Reading a nanobody interface with a bacterial PF04002 family protein

How does a binder cover a surface where oily side chains sit beside charges and exposed backbone? Burying hydrocarbon is generally favorable, but a polar group taken out of water needs a new partner. The site on this target, a bacterial PF04002 family protein, poses that problem across its strands, loops and a short stretch of helix. Every structure and binding outcome here is predicted by computation, not measured.

The target sequence is: MFMVLYLDNQHRLLESETLFAGSVNHVQVHSREVVKSALRFNAAAVVLAHNHPSGDPEPSQCDRNITGRLKEALELVDVKTLDHLVVGRDGIVSFAERGWL

The starting nanobody (VHH) is: EVQLVESGGGLVQPGGSLTLSCAASGFTYDLDVMAWYRQAPGKKRELVAGIILGVRPFYMDSVKGRFTISRDNAKNSVYLQMNSLRAEDTAVYYCARILIGYTYEDEGYLSWGQGTLVTVSS

Predicted starting complex, target first:
Amino acid sequence: MFMVLYLDNQHRLLESETLFAGSVNHVQVHSREVVKSALRFNAAAVVLAHNHPSGDPEPSQCDRNITGRLKEALELVDVKTLDHLVVGRDGIVSFAERGWL
Amino acid sequence: EVQLVESGGGLVQPGGSLTLSCAASGFTYDLDVMAWYRQAPGKKRELVAGIILGVRPFYMDSVKGRFTISRDNAKNSVYLQMNSLRAEDTAVYYCARILIGYTYEDEGYLSWGQGTLVTVSS
Repeated sequence: MFMVLYLDNQHRLLESETLFAGSVNHVQVHSREVVKSALRFNAAAVVLAHNHPSGDPEPSQCDRNITGRLKEALELVDVKTLDHLVVGRDGIVSFAERGWL
Repeated sequence: EVQLVESGGGLVQPGGSLTLSCAASGFTYDLDVMAWYRQAPGKKRELVAGIILGVRPFYMDSVKGRFTISRDNAKNSVYLQMNSLRAEDTAVYYCARILIGYTYEDEGYLSWGQGTLVTVSS
């Protein structure tokens, strides 16, 4: 499960939205839909979250690539990507804590 | 200064229930995940459940369906309702606060409580 939390200028939650990864055009579809939702909700920032069923919270290169593409797309419409949290059985990894954002 | 104080631990029979509380103080607002971890004797501390931004709960498979996490923003408190307890749930339970959007250079990224002991035995 992959999810976006949309926040206002005071970082209060406006809406949350579950995205389902698995489309043939996975990265491109996620960016377009996330940007549409961010604008619709009048979001100033987002937090990304997803889980690894395997239990290992270590982000994959694909996770890093997708995060970078979403961040770039949202920046074009003045929406900040504050963090990406990967939840696994062994713990939670923060992209921001790792310095990746 | 951020302080996290757990309470509600104790001795309970298998199949019983307990509610753990985590009272948080020293901050008024920030983006966070509030989480419960546990550590059984001789084992690594493991994640149990958490709540993102006070609204989005998540659970590890070992406790899903038996445990419920919730947050009371007015009391700045997080609760873990534990039902259908088993002997393997015996552990010291720790409340943790993980700040969102903070880098490794920021102080206070991760805060821990002192722990509360839960013992499940006949």

Residues are numbered sequentially along each chain, not by an antibody scheme, and CDR1 to CDR3 are the nanobody's variable loops. Each step makes one replacement in the reference, the best design so far, and is ranked against it.

1. What happens with L31→Q, in the binder's CDR1? Predicted affinity falls. Leucine rests against target H11, whereas the glutamine variant cannot be placed on the target with confidence. An amide may cover the histidine ring less well than hydrocarbon does. The starting design remains the reference.

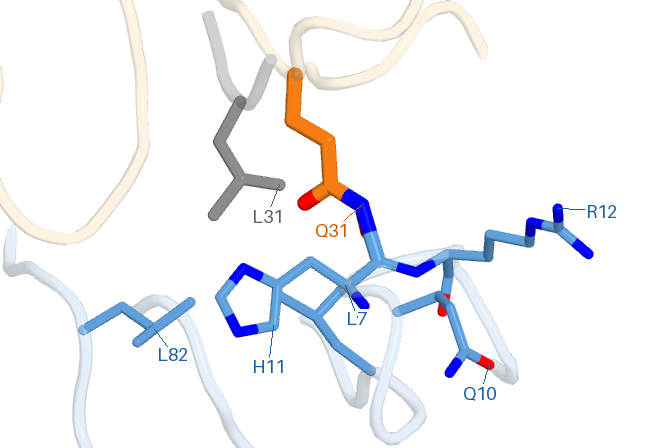
L31→Q is shown with the old side chain in gray, the new one in orange, and target L7, Q10, H11, R12 and L82 in blue. The close-ups each come from a single predicted structure, whose polar contacts are dashed; the discussion ignores those that don't recur across predictions.

2. How does V55→Y, which brings an aromatic ring into CDR2, fare? It underperforms in silico, and valine stays. V55 meets target L13 in a simple pairing of aliphatic side chains. No reliable binding arrangement emerges for the tyrosine variant, so it is only an inference that the ring is too bulky here.

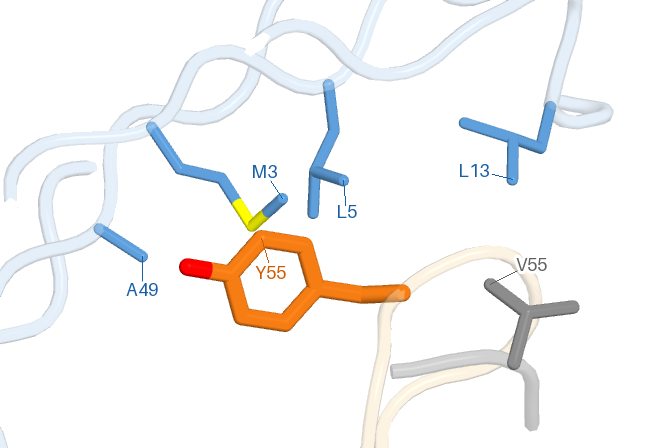
V55→Y is laid onto the reference pose, beside target M3, L5, L13 and A49.

3. What does adding a hydroxyl through F58→Y do in CDR2? The variant is predicted to bind worse and is set aside. Phenylalanine lies against target V87 and I92, two nonpolar strand residues, while the tyrosine version has no dependable placement. Neither target side chain can form a hydrogen bond, which may leave the hydroxyl without a partner.

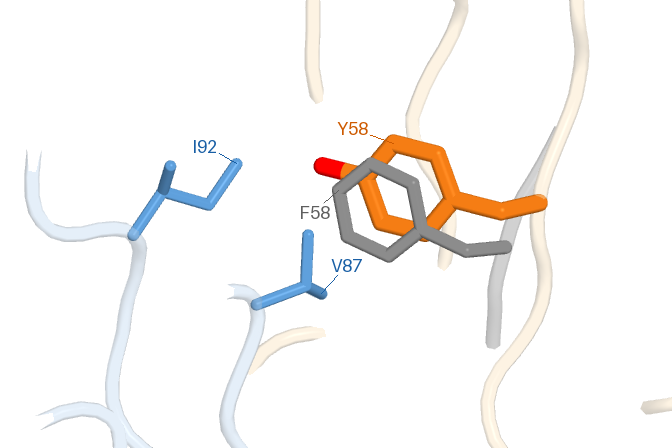
F58→Y appears with target V87 and I92.

4. Does I52→Q, also in CDR2, change the ranking? It brings a predicted loss, so isoleucine is retained. I52 only grazes target L5 and A49, yet with glutamine the modelled complex becomes uncertain. Even a lightly engaged residue may sit in surroundings too oily for an amide.

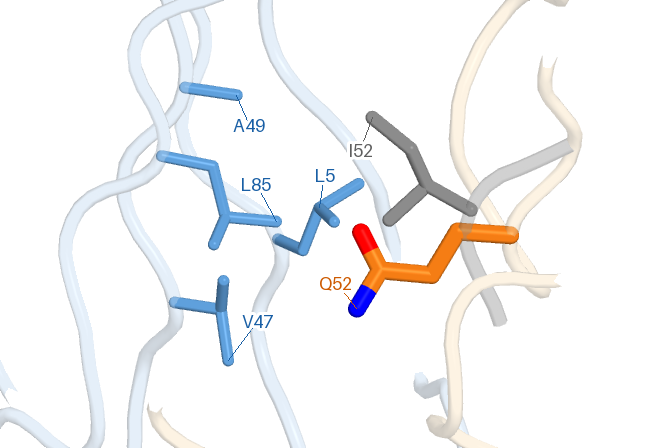
I52→Q is superimposed on the reference pose, with target L5, V47, A49 and L85.

5. What follows from L53→T at the next CDR2 position? Predicted affinity falls, and the reference stands. Leucine brushes target L5, L7 and L13, and the threonine variant finds no convincing pose. A shorter, more polar side chain plausibly makes a poorer neighbor for this leucine cluster.

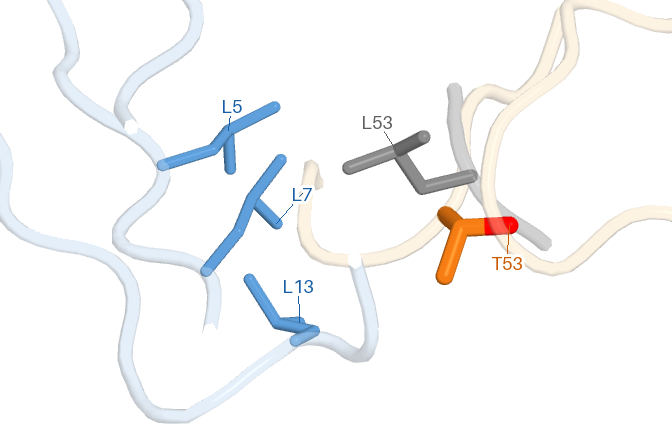
L53→T is overlaid on the reference pose near target L5, L7 and L13.

6. What if V55→G removes this CDR2 side chain altogether? The design is predicted to bind worse and is not kept. Glycine has nothing to take over valine's contact with target L13, and it loosens the backbone. The variant's pose is unresolved, but together with tyrosine it suggests that a compact nonpolar group suits this position.

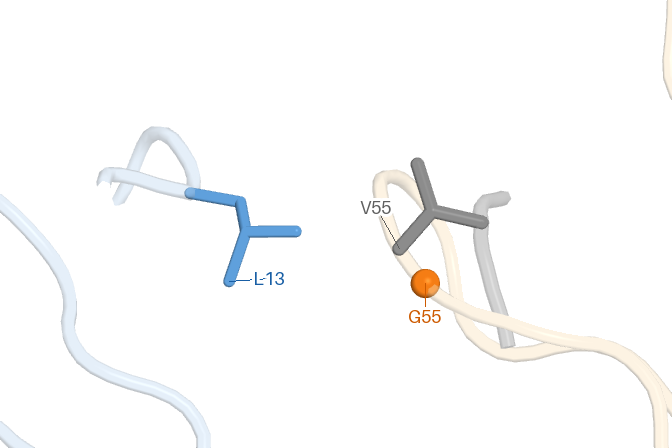
V55→G is laid onto the reference pose next to target L13.

7. How does an exchange of isomers, I100→L in CDR3, turn out? Leucine underperforms in silico, so isoleucine remains. I100 fits against target V47, D83 and L85, whereas the variant yields no trustworthy arrangement. Since the two side chains differ only in where they branch, shape probably matters here as well as oiliness.

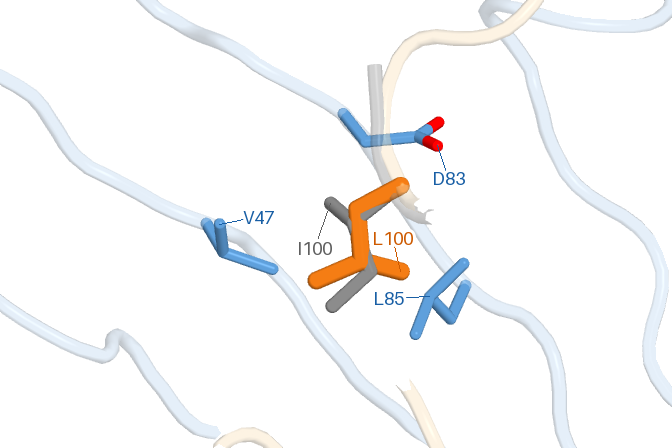
I100→L is drawn with target V47, D83 and L85.

8. What comes of I98→K, which puts a positive charge in CDR3? The result is a large predicted gain, and the variant becomes the reference. Isoleucine makes only glancing contact with target I92. Lysine lies along target S94 and forms a salt bridge with E97 on the target's helix, while binder Y109 gains a hydrogen bond to that same glutamate. The likely benefit is that an underused nonpolar side chain gives way to one that engages nearby polar groups.

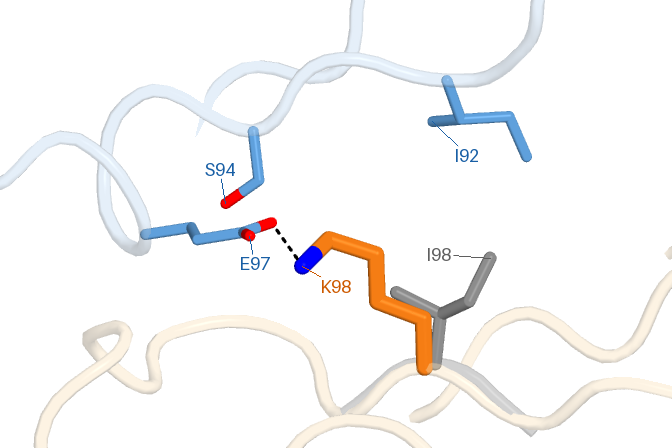
I98→K is shown among target I92, S94 and E97.

9. And if R56→I takes a positive charge out of CDR2? Predicted affinity rises, and the replacement is carried forward alongside K98. Both arginine and isoleucine lean on target M3, so the contacts alone do not explain the difference. Isoleucine may cover the methionine without the cost of drawing a charge away from water.

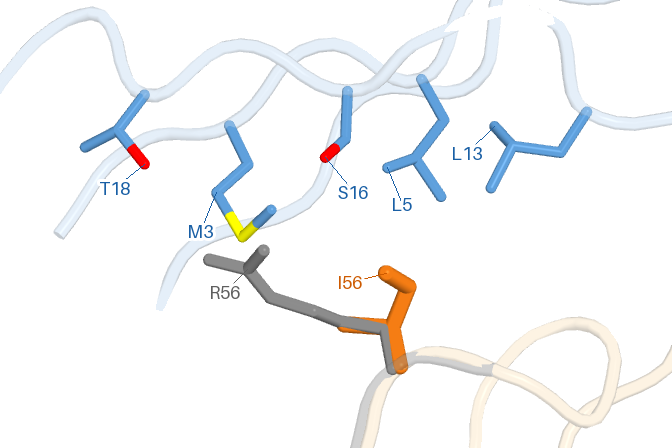
R56→I appears with target M3, L5, L13, S16 and T18.

10. Where does F58→T, trading a CDR2 ring for a small branched side chain, leave the design? It suffers a large predicted loss, and phenylalanine stays. Both residues touch target V87, and binder T103 even picks up a contact with target E97, so the contact partners do not account for the drop. Read with the tyrosine result, it suggests a need for a broad, wholly nonpolar side chain.

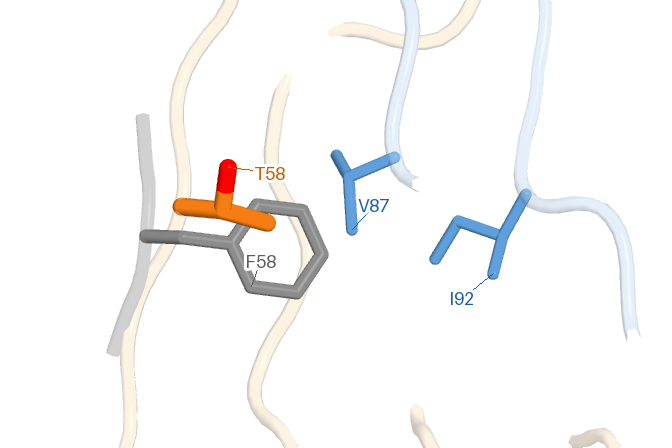
F58→T is drawn beside target V87 and I92.

11. What is the effect of K98→Q, which swaps the CDR3 amine for a neutral amide? Glutamine outperforms lysine in silico and joins I56 in the new reference. Lysine's packing against target S94 and E97 goes, along with its salt bridge. Glutamine instead settles against target I92 and hydrogen-bonds to its backbone. Elsewhere, binder L47 loses its packing with target G91, and binder L53 with target L13. Both polar residues find partners that isoleucine cannot, but the backbone bond may be the better bargain because an amide costs less to bury than a charge.

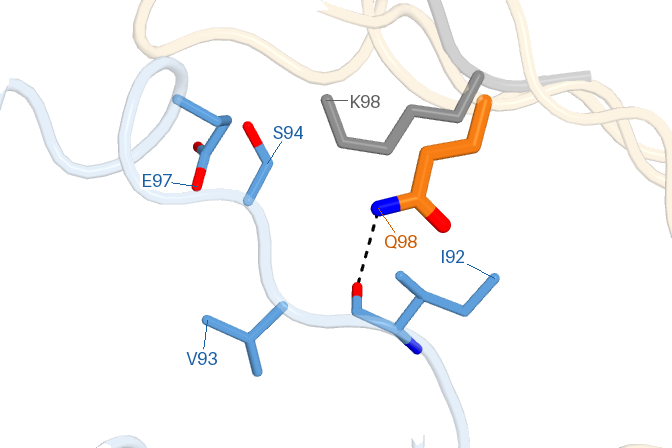
K98→Q is shown with target I92, V93, S94 and E97.

12. How does the design respond when T103→S removes a methyl group from CDR3? Predicted affinity is about the same, and the reference is unchanged. Threonine skims target A96, while serine has no consistent partner. Binder Y102 also loses its backbone hydrogen bond with target E97, at no evident cost. The methyl group appears to contribute little.

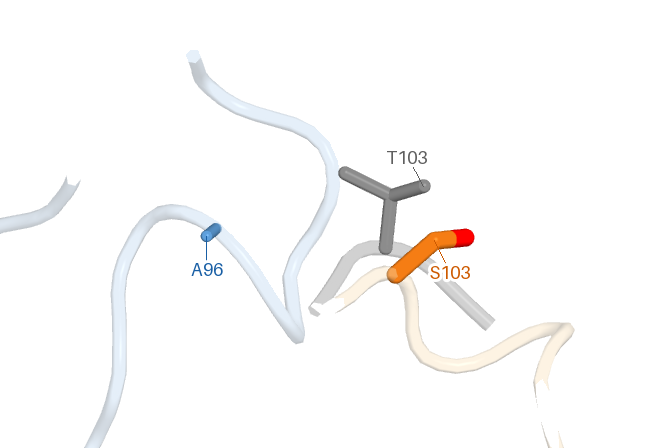
T103→S appears next to target A96.

13. What does a long, charged side chain do in CDR2 with V55→R? It gives a predicted loss, so valine is kept. Arginine still reaches target L13, so no missing contact explains the result. Tyrosine, glycine and arginine all rank below valine, which points to a preference for modest size and nonpolar character.

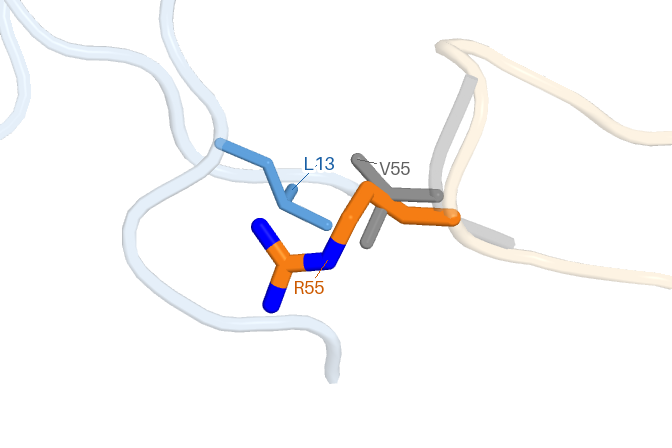
V55→R is drawn with target L13.

14. How does V33→E, an acidic replacement in CDR1, compare with the reference? Predicted affinity falls sharply, and the variant is dropped. Valine sits against target I92, while the glutamate version cannot be positioned reliably. A carboxylate pressed toward that nonpolar side chain would probably give up water and receive little in return.

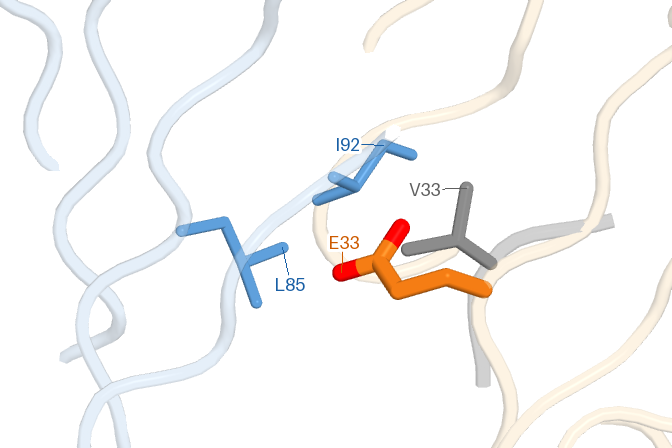
V33→E is superimposed on the reference pose near target L85 and I92.

15. What happens when G101→M adds a side chain in CDR3? The two designs are roughly level in silico, and glycine stays. Methionine preserves the hydrogen bond from this position's backbone to target D83 and adds packing against target H11 and L82. Binder Y109 gains contact with target S94, but binder Y102 loses its backbone bond with target E97. These changes may offset one another, so added contacts need not raise predicted affinity.

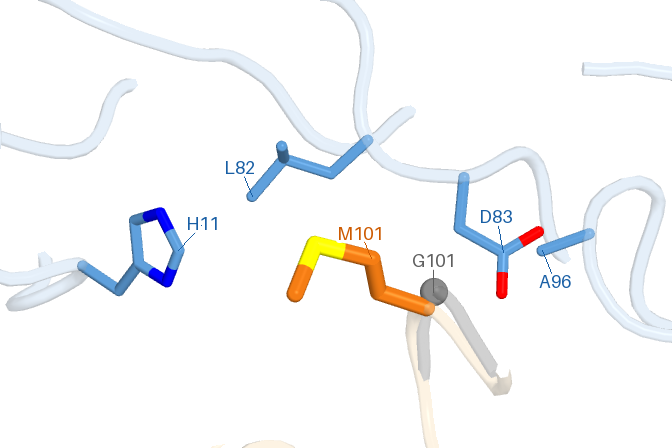
G101→M is shown among target H11, L82, D83 and A96.

16. Does Y102→R, exchanging a CDR3 ring for a charge, shift the prediction? Predicted affinity holds about steady, and the reference is retained. Y102 forms a hydrogen bond with target E97, backbone to backbone. Arginine only brushes target S94, A96 and E97, while binder T103 moves into contact with that glutamate. This part of the loop seems able to trade one contact for another.

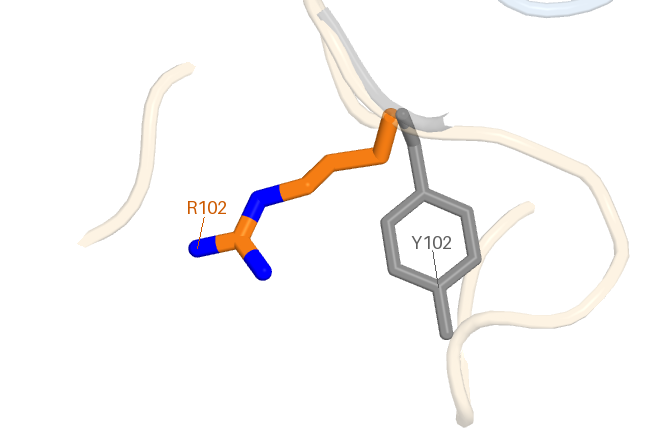
Y102→R is shown with no target residue close enough to be drawn.

The best design overall is the reference from step 11, which differs from the start by R56→I and I98→Q. It is predicted to bind far better than the starting nanobody, and its interface is modelled with confidence.

Its sequence is: EVQLVESGGGLVQPGGSLTLSCAASGFTYDLDVMAWYRQAPGKKRELVAGIILGVIPFYMDSVKGRFTISRDNAKNSVYLQMNSLRAEDTAVYYCARQLIGYTYEDEGYLSWGQGTLVTVSS

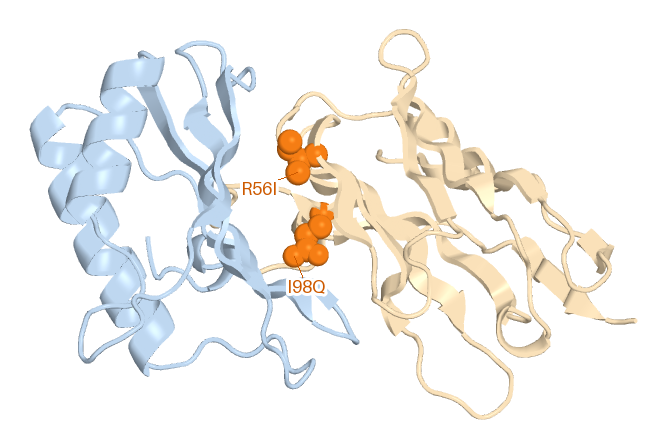
The whole final complex shows the target in pale blue, the binder in pale orange, and the side chains changed by R56→I and I98→Q as orange spheres.

What, then, does this target want from a binder? The predictions favor well-fitted nonpolar side chains over its strands and neighboring loops. In the final model, binder I52 and L53 cover target L5, binder V55 and I56 meet target L13, and binder F58 lies on target V87. Binder L31 and V33 rest on target H11 and I92 respectively, and binder I100 fits against target V47, D83 and L85. Among the residues tried, the preferred shapes are a compact valine at 55, a plain aromatic ring at 58 and a beta-branched isoleucine at 100.

Around that patch, the models favor hydrogen bonds involving backbone. Binder position 98 does best with a neutral amide that reaches the backbone of target I92. The binder's own backbone bonds to target R89 through framework L47, to target D83 through G101, and to target E97 through Y102, although that last bond appears dispensable. Binder Y37 and Y109, neither of them varied, add packing on target G91 and E97 respectively.

Binder positions 101 to 103 accept the replacements tried without a predicted gain. The predictions argue against polar replacements at 31, 52, 53 and 58, against charges like those tried at 33, 55 and 56, and most strongly against glutamate at 33 or threonine at 58.